Q: The target is the SOS response protein UmuD from Gammaproteobacteria.

Target sequence: MSACVLGRAGPGRALRIPLFLERVSAGFPSPAADYVEQTLDLNELCIRRPAATFFVRVSGDSMAGAGIQPEDVLVVDRSLKARHGDIVIASIHGEMVVKALELRPRARLVPRNPNYAPIEITEDSGFEVFGVVTGVVRQLARSS

Starting minibinder sequence: SSLRESLRRFLKMFANMIKNGSLVMSPNQSRRLLRLLREFEEREEEEEEDEEDAEQFASAFFSILAEFMDEGGELRIKA

Modelled complex:
Amino acid sequence: MSACVLGRAGPGRALRIPLFLERVSAGFPSPAADYVEQTLDLNELCIRRPAATFFVRVSGDSMAGAGIQPEDVLVVDRSLKARHGDIVIASIHGEMVVKALELRPRARLVPRNPNYAPIEITEDSGFEVFGVVTGVVRQLARSS
Amino acid sequence: SSLRESLRRFLKMFANMIKNGSLVMSPNQSRRLLRLLREFEEREEEEEEDEEDAEQFASAFFSILAEFMDEGGELRIKA
Repeated sequence: MSACVLGRAGPGRALRIPLFLERVSAGFPSPAADYVEQTLDLNELCIRRPAATFFVRVSGDSMAGAGIQPEDVLVVDRSLKARHGDIVIASIHGEMVVKALELRPRARLVPRNPNYAPIEITEDSGFEVFGVVTGVVRQLARSS
Repeated sequence: SSLRESLRRFLKMFANMIKNGSLVMSPNQSRRLLRLLREFEEREEEEEEDEEDAEQFASAFFSILAEFMDEGGELRIKA
């Protein structure tokens, strides 16, 4: 049996990495093809469930300061718990928006554009995170 | 909030986007998503809901979205 990568979260990742590396070193099978195949299978486990990743198209420019422009495609991971400073897709006041989440000193959805005001999050806001933005994809213009 | 509350909000929001034209899905996908919302609300009215029930509805909802994305569909979100 080739190497096996056990899933990790937060501080627990450090405790499992040494065990995995030791096991890989001691038990790497021959031929090397088996090791590579099992490593690729483990990558699928480490890549979160594909159904948790969504792509959304941006309209508007309230996040331009974060490098997110109109018509960009955002990579959204629903398997992540949103943290202070994350860019999120969230519902609030019955609308779905893209903003930075700030939890300190108080909960707000914050644009990365000085022309827009933060949105305060209260118990009446209907606030829910749809997912965390982990990437931006932009098709570059071609001269015509 | 709970899975059920989150799911209720997203189902209603997506249904509204279909109805007002801001989300364009195939007719089959649209009917399935709207039916899912209707069934979800009926279960709540009949008090036949539980956590496993909510997980089944959530799975169905995200399956429709995944199919939509696999076919090249786009969700458009205002920044």

A: All structures and binding outcomes here come from computational prediction, not measurement.

Q: Each trial edits the best binder so far, the template. What does Phe14Ile + Met69Ala do?

A: The pair is predicted to be harmful. Phe14, in the binder's first helix, rests on target Met96, and Met69, in its third, on target Phe54. Shrinking both may loosen the hydrophobic fit, but the variant has no reliable pose to inspect.

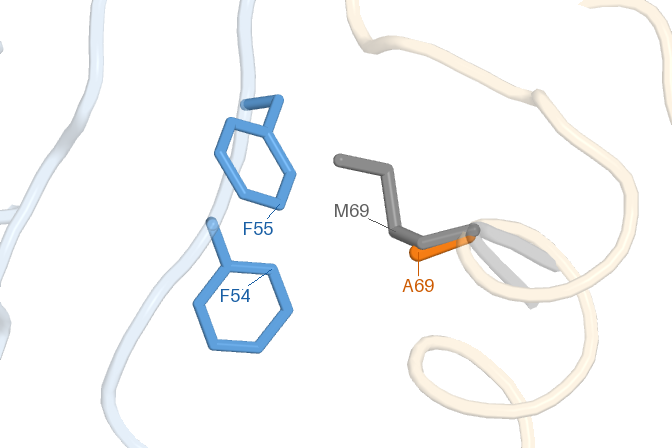
Met69Ala overlaid on the earlier pose near target Phe54 and Phe55, with the old side chain gray, the new orange and target residues blue. In every panel, a dashed line is a polar contact in that particular model; the text follows the consensus of the predictions, so the two can differ.

Q: What about Phe10Lys, in the first helix?

A: It is expected to reduce affinity sharply. The ring lies against target Met96, Glu128 and Phe130, a largely nonpolar patch that probably suits a charged lysine poorly. No convincing binding mode emerges.

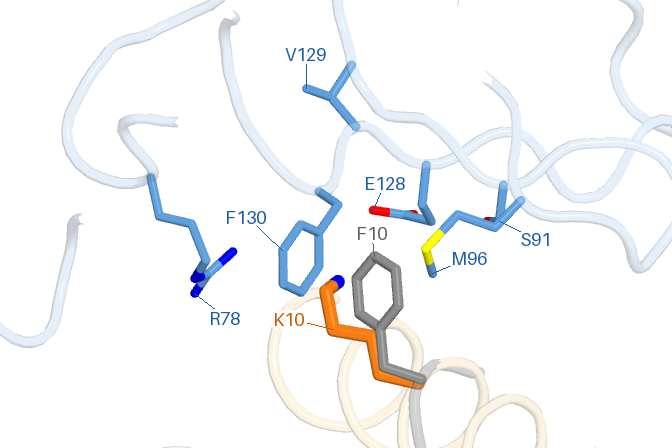
Phe10Lys overlaid on the earlier pose near target Met96, Glu128 and Phe130.

Q: And Arg76Leu + Ile77Ala, in the binder's strand?

A: Together they are predicted to be helpful, giving a new template. Leu76 still touches target Arg57, without placing a like charge beside it. Ala77 gives up isoleucine's contacts with target Val56, Ile89 and Val98 but keeps the backbone hydrogen bonds to Arg57 and Ser59, while binder Lys78 gains one to target Met96. Less repulsion or closer strand pairing could be responsible; the edits' shares are unknown.

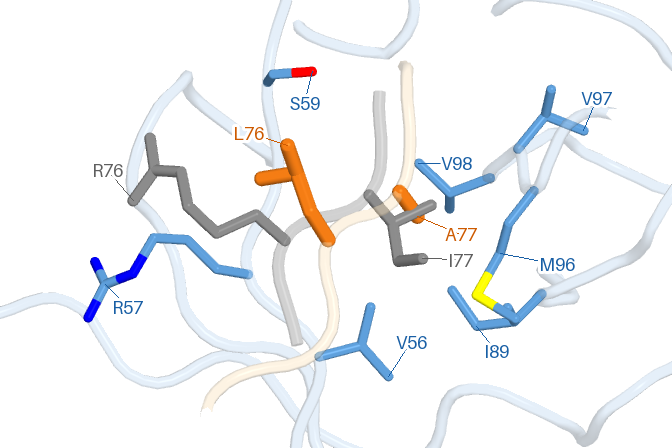
Arg76Leu and Ile77Ala among target Val56, Arg57, Ser59, Ile89 and Met96.

Q: How does Leu76Gln + Ala79His fare?

A: It is predicted to be very harmful and leaves the pose uncertain. In the template, the terminal Ala79 nestles against target Gly60, Asp61 and Ser62, its backbone hydrogen bonding to Ser59, Ser62 and Lys99. Histidine may be too large there, though losing leucine's contact with target Arg57 could also matter.

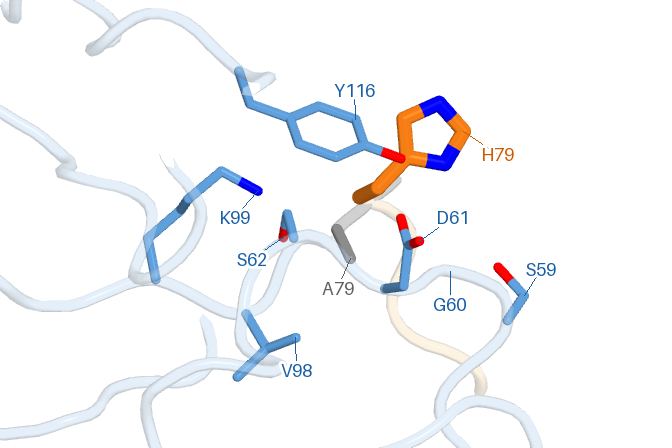
Ala79His near target Ser59, Gly60, Asp61, Ser62 and Lys99.

Q: What happens with Ala77Val?

A: Affinity is expected to be reduced. Valine keeps the strand's hydrogen bonds and reaches target Val56, Val58, Ile89 and Val98, so missing contacts are not the obvious problem. Its branched side chain may fit less comfortably than alanine's methyl group.

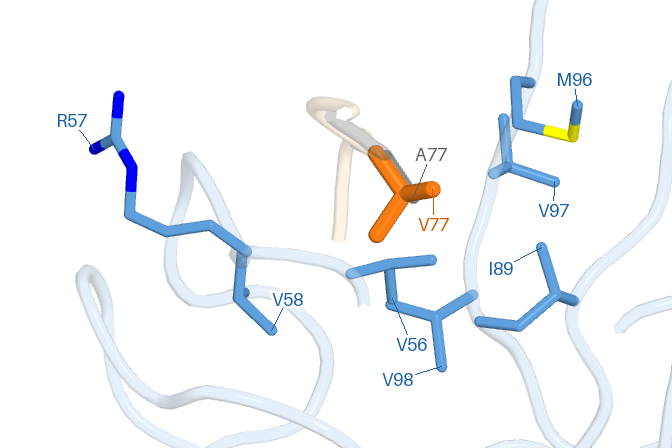
Ala77Val among target Val56, Val58, Ile89, Met96 and Val98.

Q: And Lys78Gln + Ala79Ile, at the binder's tip?

A: A large reduction in affinity is expected, with no dependable pose. Lys78 pairs with target Met96 and Val98 through its backbone, which glutamine could also do. Crowding of the target's Gly60 to Ser62 loop by isoleucine is therefore plausible, but neither edit is tested alone.

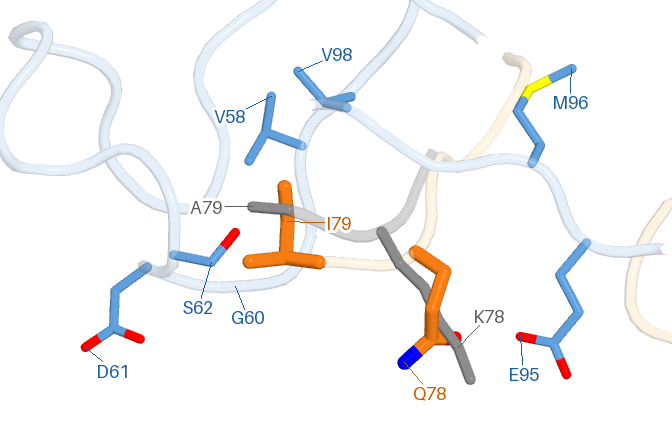
Lys78Gln and Ala79Ile near target Gly60, Ser62, Glu95, Met96 and Val98.

Q: What does Ser6Gly + Met69Val do, in the first and third helices?

A: This combination is predicted to be harmful. Glycine lacks the hydroxyl for Ser6's hydrogen bond to target Glu128, and valine loses Met69's contacts with target Phe54 and Phe55. The binder shifts, pulling its Phe14 off target Met96. Either edit could contribute.

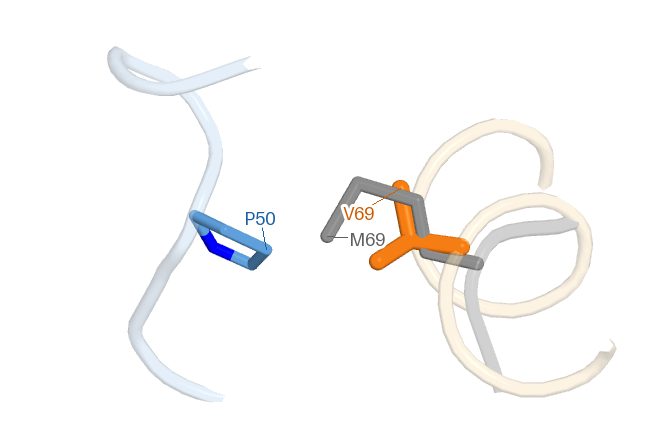
Met69Val near target Pro50, with the old binder overlaid on the new pose.

Q: What about Phe14Ile alone?

A: It is expected to reduce affinity. Isoleucine leaves target Met96 and only grazes Phe130. The binder moves, and its Ser6 and Phe10 lose hold of target Glu128, suggesting that the ring at 14 helps position the first helix.

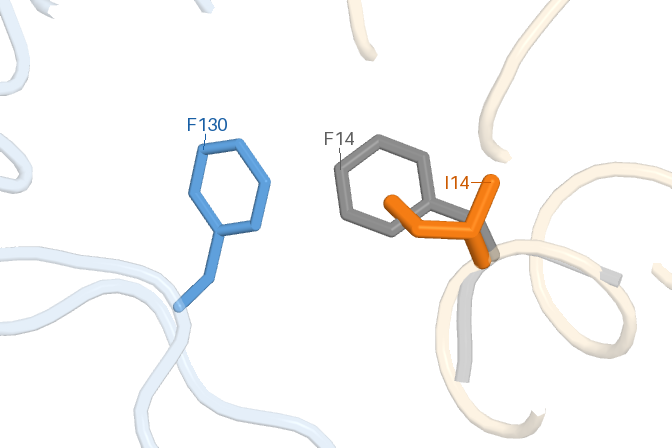
Phe14Ile near target Phe130, with the old binder overlaid on the new pose.

Q: And Glu74Asp + Ala79Ser, on either side of the strand?

A: The prediction is that they are harmful. Asp74 preserves the salt bridge to target Arg57, and Ser79 adds hydrogen bonds to target Ser62 and Met63 while packing less against that loop. The contacts offer no clear cause, but the extra hydrogen bonds bring no net gain.

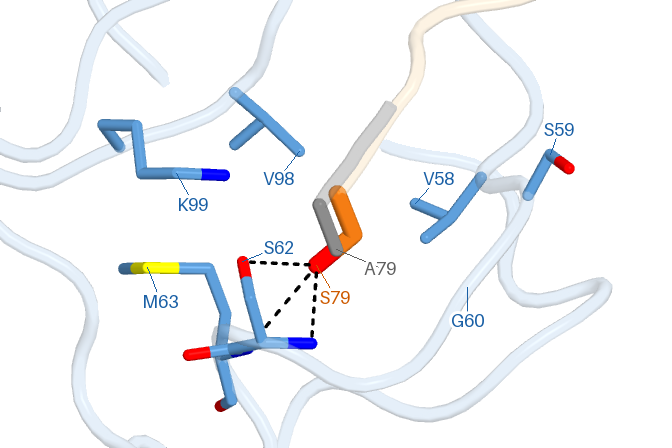
Ala79Ser near target Ser59, Gly60, Ser62, Met63 and Lys99.

Q: How does Phe14Val do?

A: Valine is expected to reduce affinity. It loses phenylalanine's contact with target Met96 and finds no lasting replacement. The binder shifts much as with isoleucine, so hydrophobicity without the ring's reach seems insufficient.

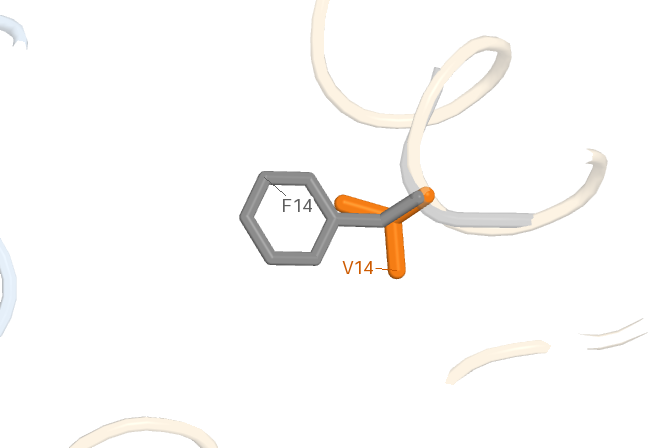
Phe14Val with the old binder overlaid on the new pose and no target residue close enough to draw.

Q: What about Arg9Asn, in the first helix?

A: It is expected to enhance affinity and joins the template. Arginine touches target Gly126 and forms a salt bridge with Glu128; asparagine keeps only the Gly126 contact. The contacts don't explain the gain, but the salt bridge appears dispensable.

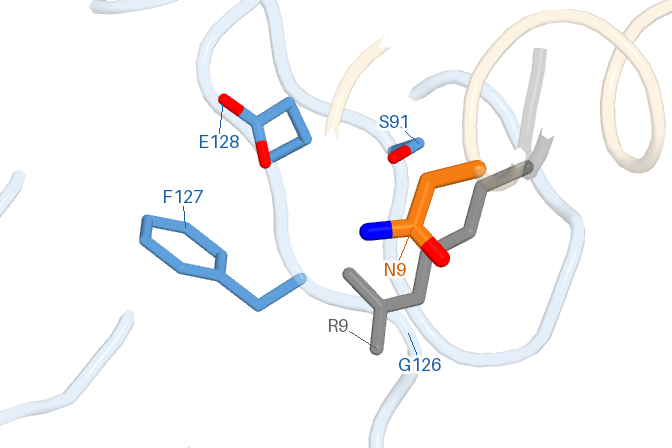
Arg9Asn near target Ser91, Gly126, Phe127 and Glu128.

Q: And Gln56Leu, in the third helix?

A: Leucine is predicted to be helpful and is carried forward. Neither side chain makes sustained contact with the target, so the effect may be indirect, perhaps through a more stable binder helix.

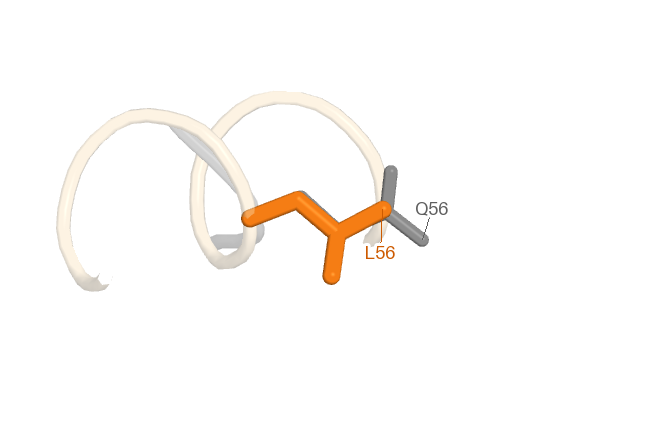
Gln56Leu, with no target residue close enough to draw.

Q: What comes of Met13Gln + Asp53Val, in the first and third helices?

A: The pair is predicted to be strongly harmful. Met13 spreads across target Ser91, Gly94, Glu95 and Met96, whereas polar glutamine keeps only Ser91 and Gly94. Binder Asn16 also loses its hydrogen bond to target Gly94. Position 53 stays off the interface, making position 13 the likelier cause, though not a proven one.

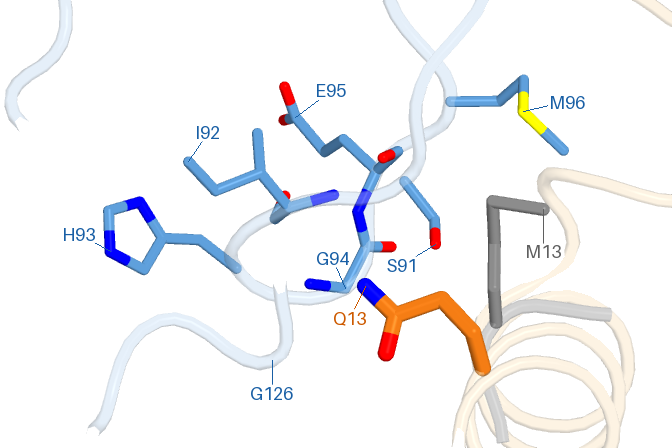
Met13Gln near target Ser91, Gly94, Glu95 and Met96.

Q: And Met13Leu?

A: It is expected to reduce affinity greatly. Leucine retains target Gly94 and Met96 but loses Ser91 and Glu95, and the hydrogen bond from binder Asn16 disappears. Since leucine is also hydrophobic, methionine's long, flexible shape probably matters.

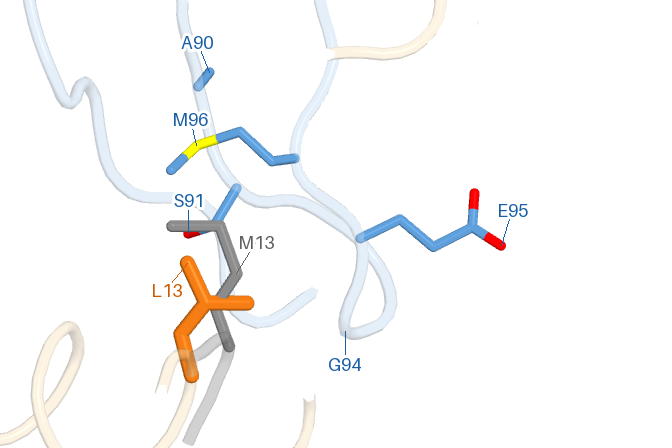
Met13Leu near target Ser91, Gly94, Glu95 and Met96.

Q: What does Phe10Lys do on the current template?

A: It is again predicted to be very harmful, without a trustworthy pose. The ring now covers target Glu128, Val129 and Phe130. Any attraction between lysine and that glutamate apparently cannot replace the aromatic packing.

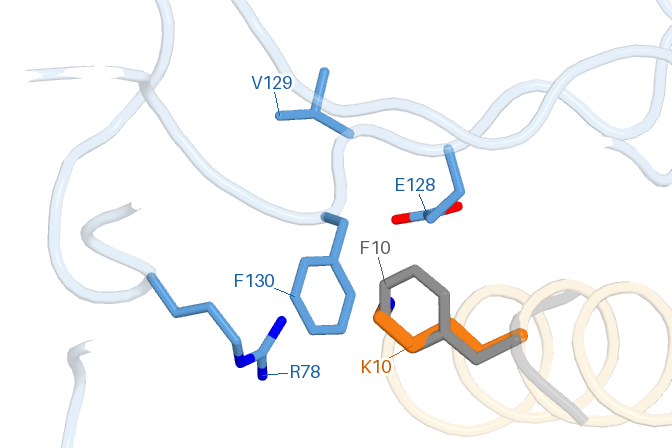
Phe10Lys overlaid on the earlier pose near target Glu128, Val129 and Phe130.

Q: And Ala77Val on this template?

A: This time the expected reduction in affinity is large. Valine again reaches target Val56, Val58 and Ile89, but other contacts go: binder Asn16 with target Gly94, binder Met69 with target Phe55, and binder Lys78 with target Glu95. The added bulk may disturb how the whole binder sits.

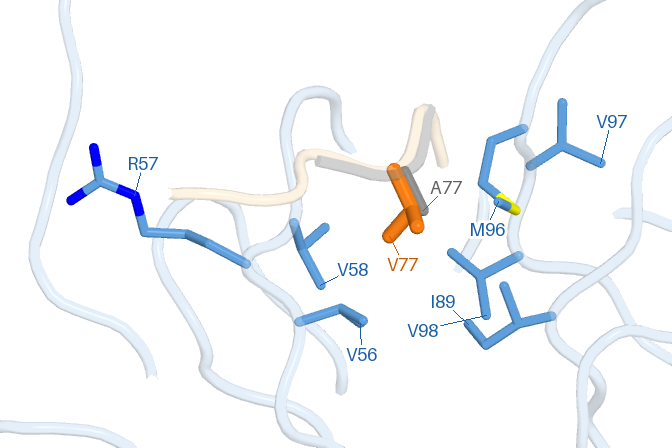
Ala77Val among target Val56, Val58, Ile89, Met96 and Val98.

Q: What about Phe10Lys + Met13Gln?

A: Affinity is expected to be much reduced, and no clear pose is found. Polar side chains replace both the ring on target Phe130 and the methionine on target Met96. Phe10Lys alone already does comparable damage, so glutamine's part is unclear.

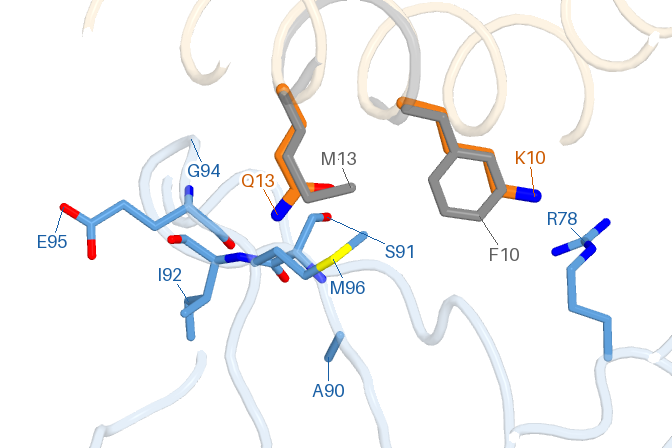
Phe10Lys and Met13Gln overlaid on the earlier pose near target Arg78, Ser91, Gly94 and Met96.

Q: And Ala60Glu, in the third helix?

A: It is predicted to be harmless, with about the same result as the template, and is not kept. Neither residue engages the target, which may be why the charge is tolerated.

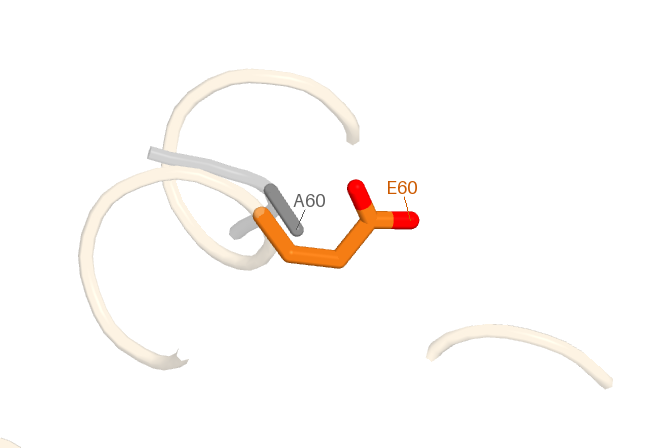
Ala60Glu, with no target residue close enough to draw.

Q: Which design is best overall?

A: The one carrying Arg9Asn + Gln56Leu + Arg76Leu + Ile77Ala, which has a confidently modelled interface and is expected to enhance affinity greatly over the start.

Final sequence: SSLRESLRNFLKMFANMIKNGSLVMSPNQSRRLLRLLREFEEREEEEEEDEEDAELFASAFFSILAEFMDEGGELLAKA

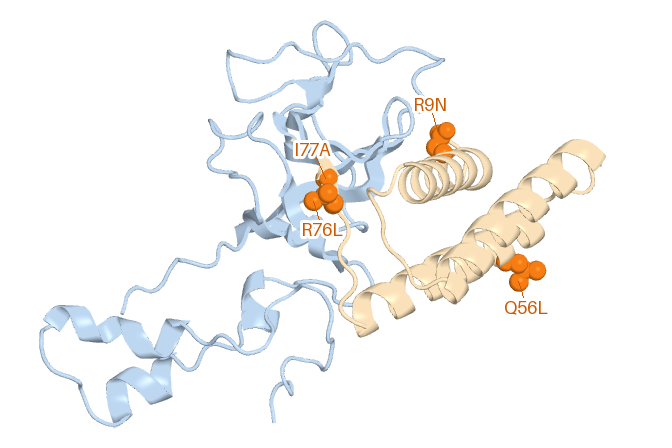
The final complex, with the target pale blue, the binder pale orange and side chains that differ from the start as orange spheres.

Q: What does this target want from a binder?

A: The predictions favor a short strand whose backbone pairs with target Arg57 and Ser59 on one side and Met96 and Val98 on the other. Alanine suits binder position 77 better than valine, and nonpolar leucine at 76, beside target Arg57, is favored together with it. Alanine also looks preferable at 79, although its replacements all come paired with other edits.

On the first helix, the predictions favor aromatic Phe10 against target Phe130, flexible Met13 across target Ser91 and Gly94 to Met96, and Phe14 on target Met96. Asparagine is preferred to arginine at binder position 9. The third helix covers target Phe54 and Phe55 with its Phe62, Leu65 and Met69, and away from the interface leucine is favored at 56.

They argue against lysine at binder position 10, leucine or possibly glutamine at 13, smaller branched residues at 14, and probably shortening 69 or enlarging 79. Fit appears to matter more here than extra contacts or salt bridges.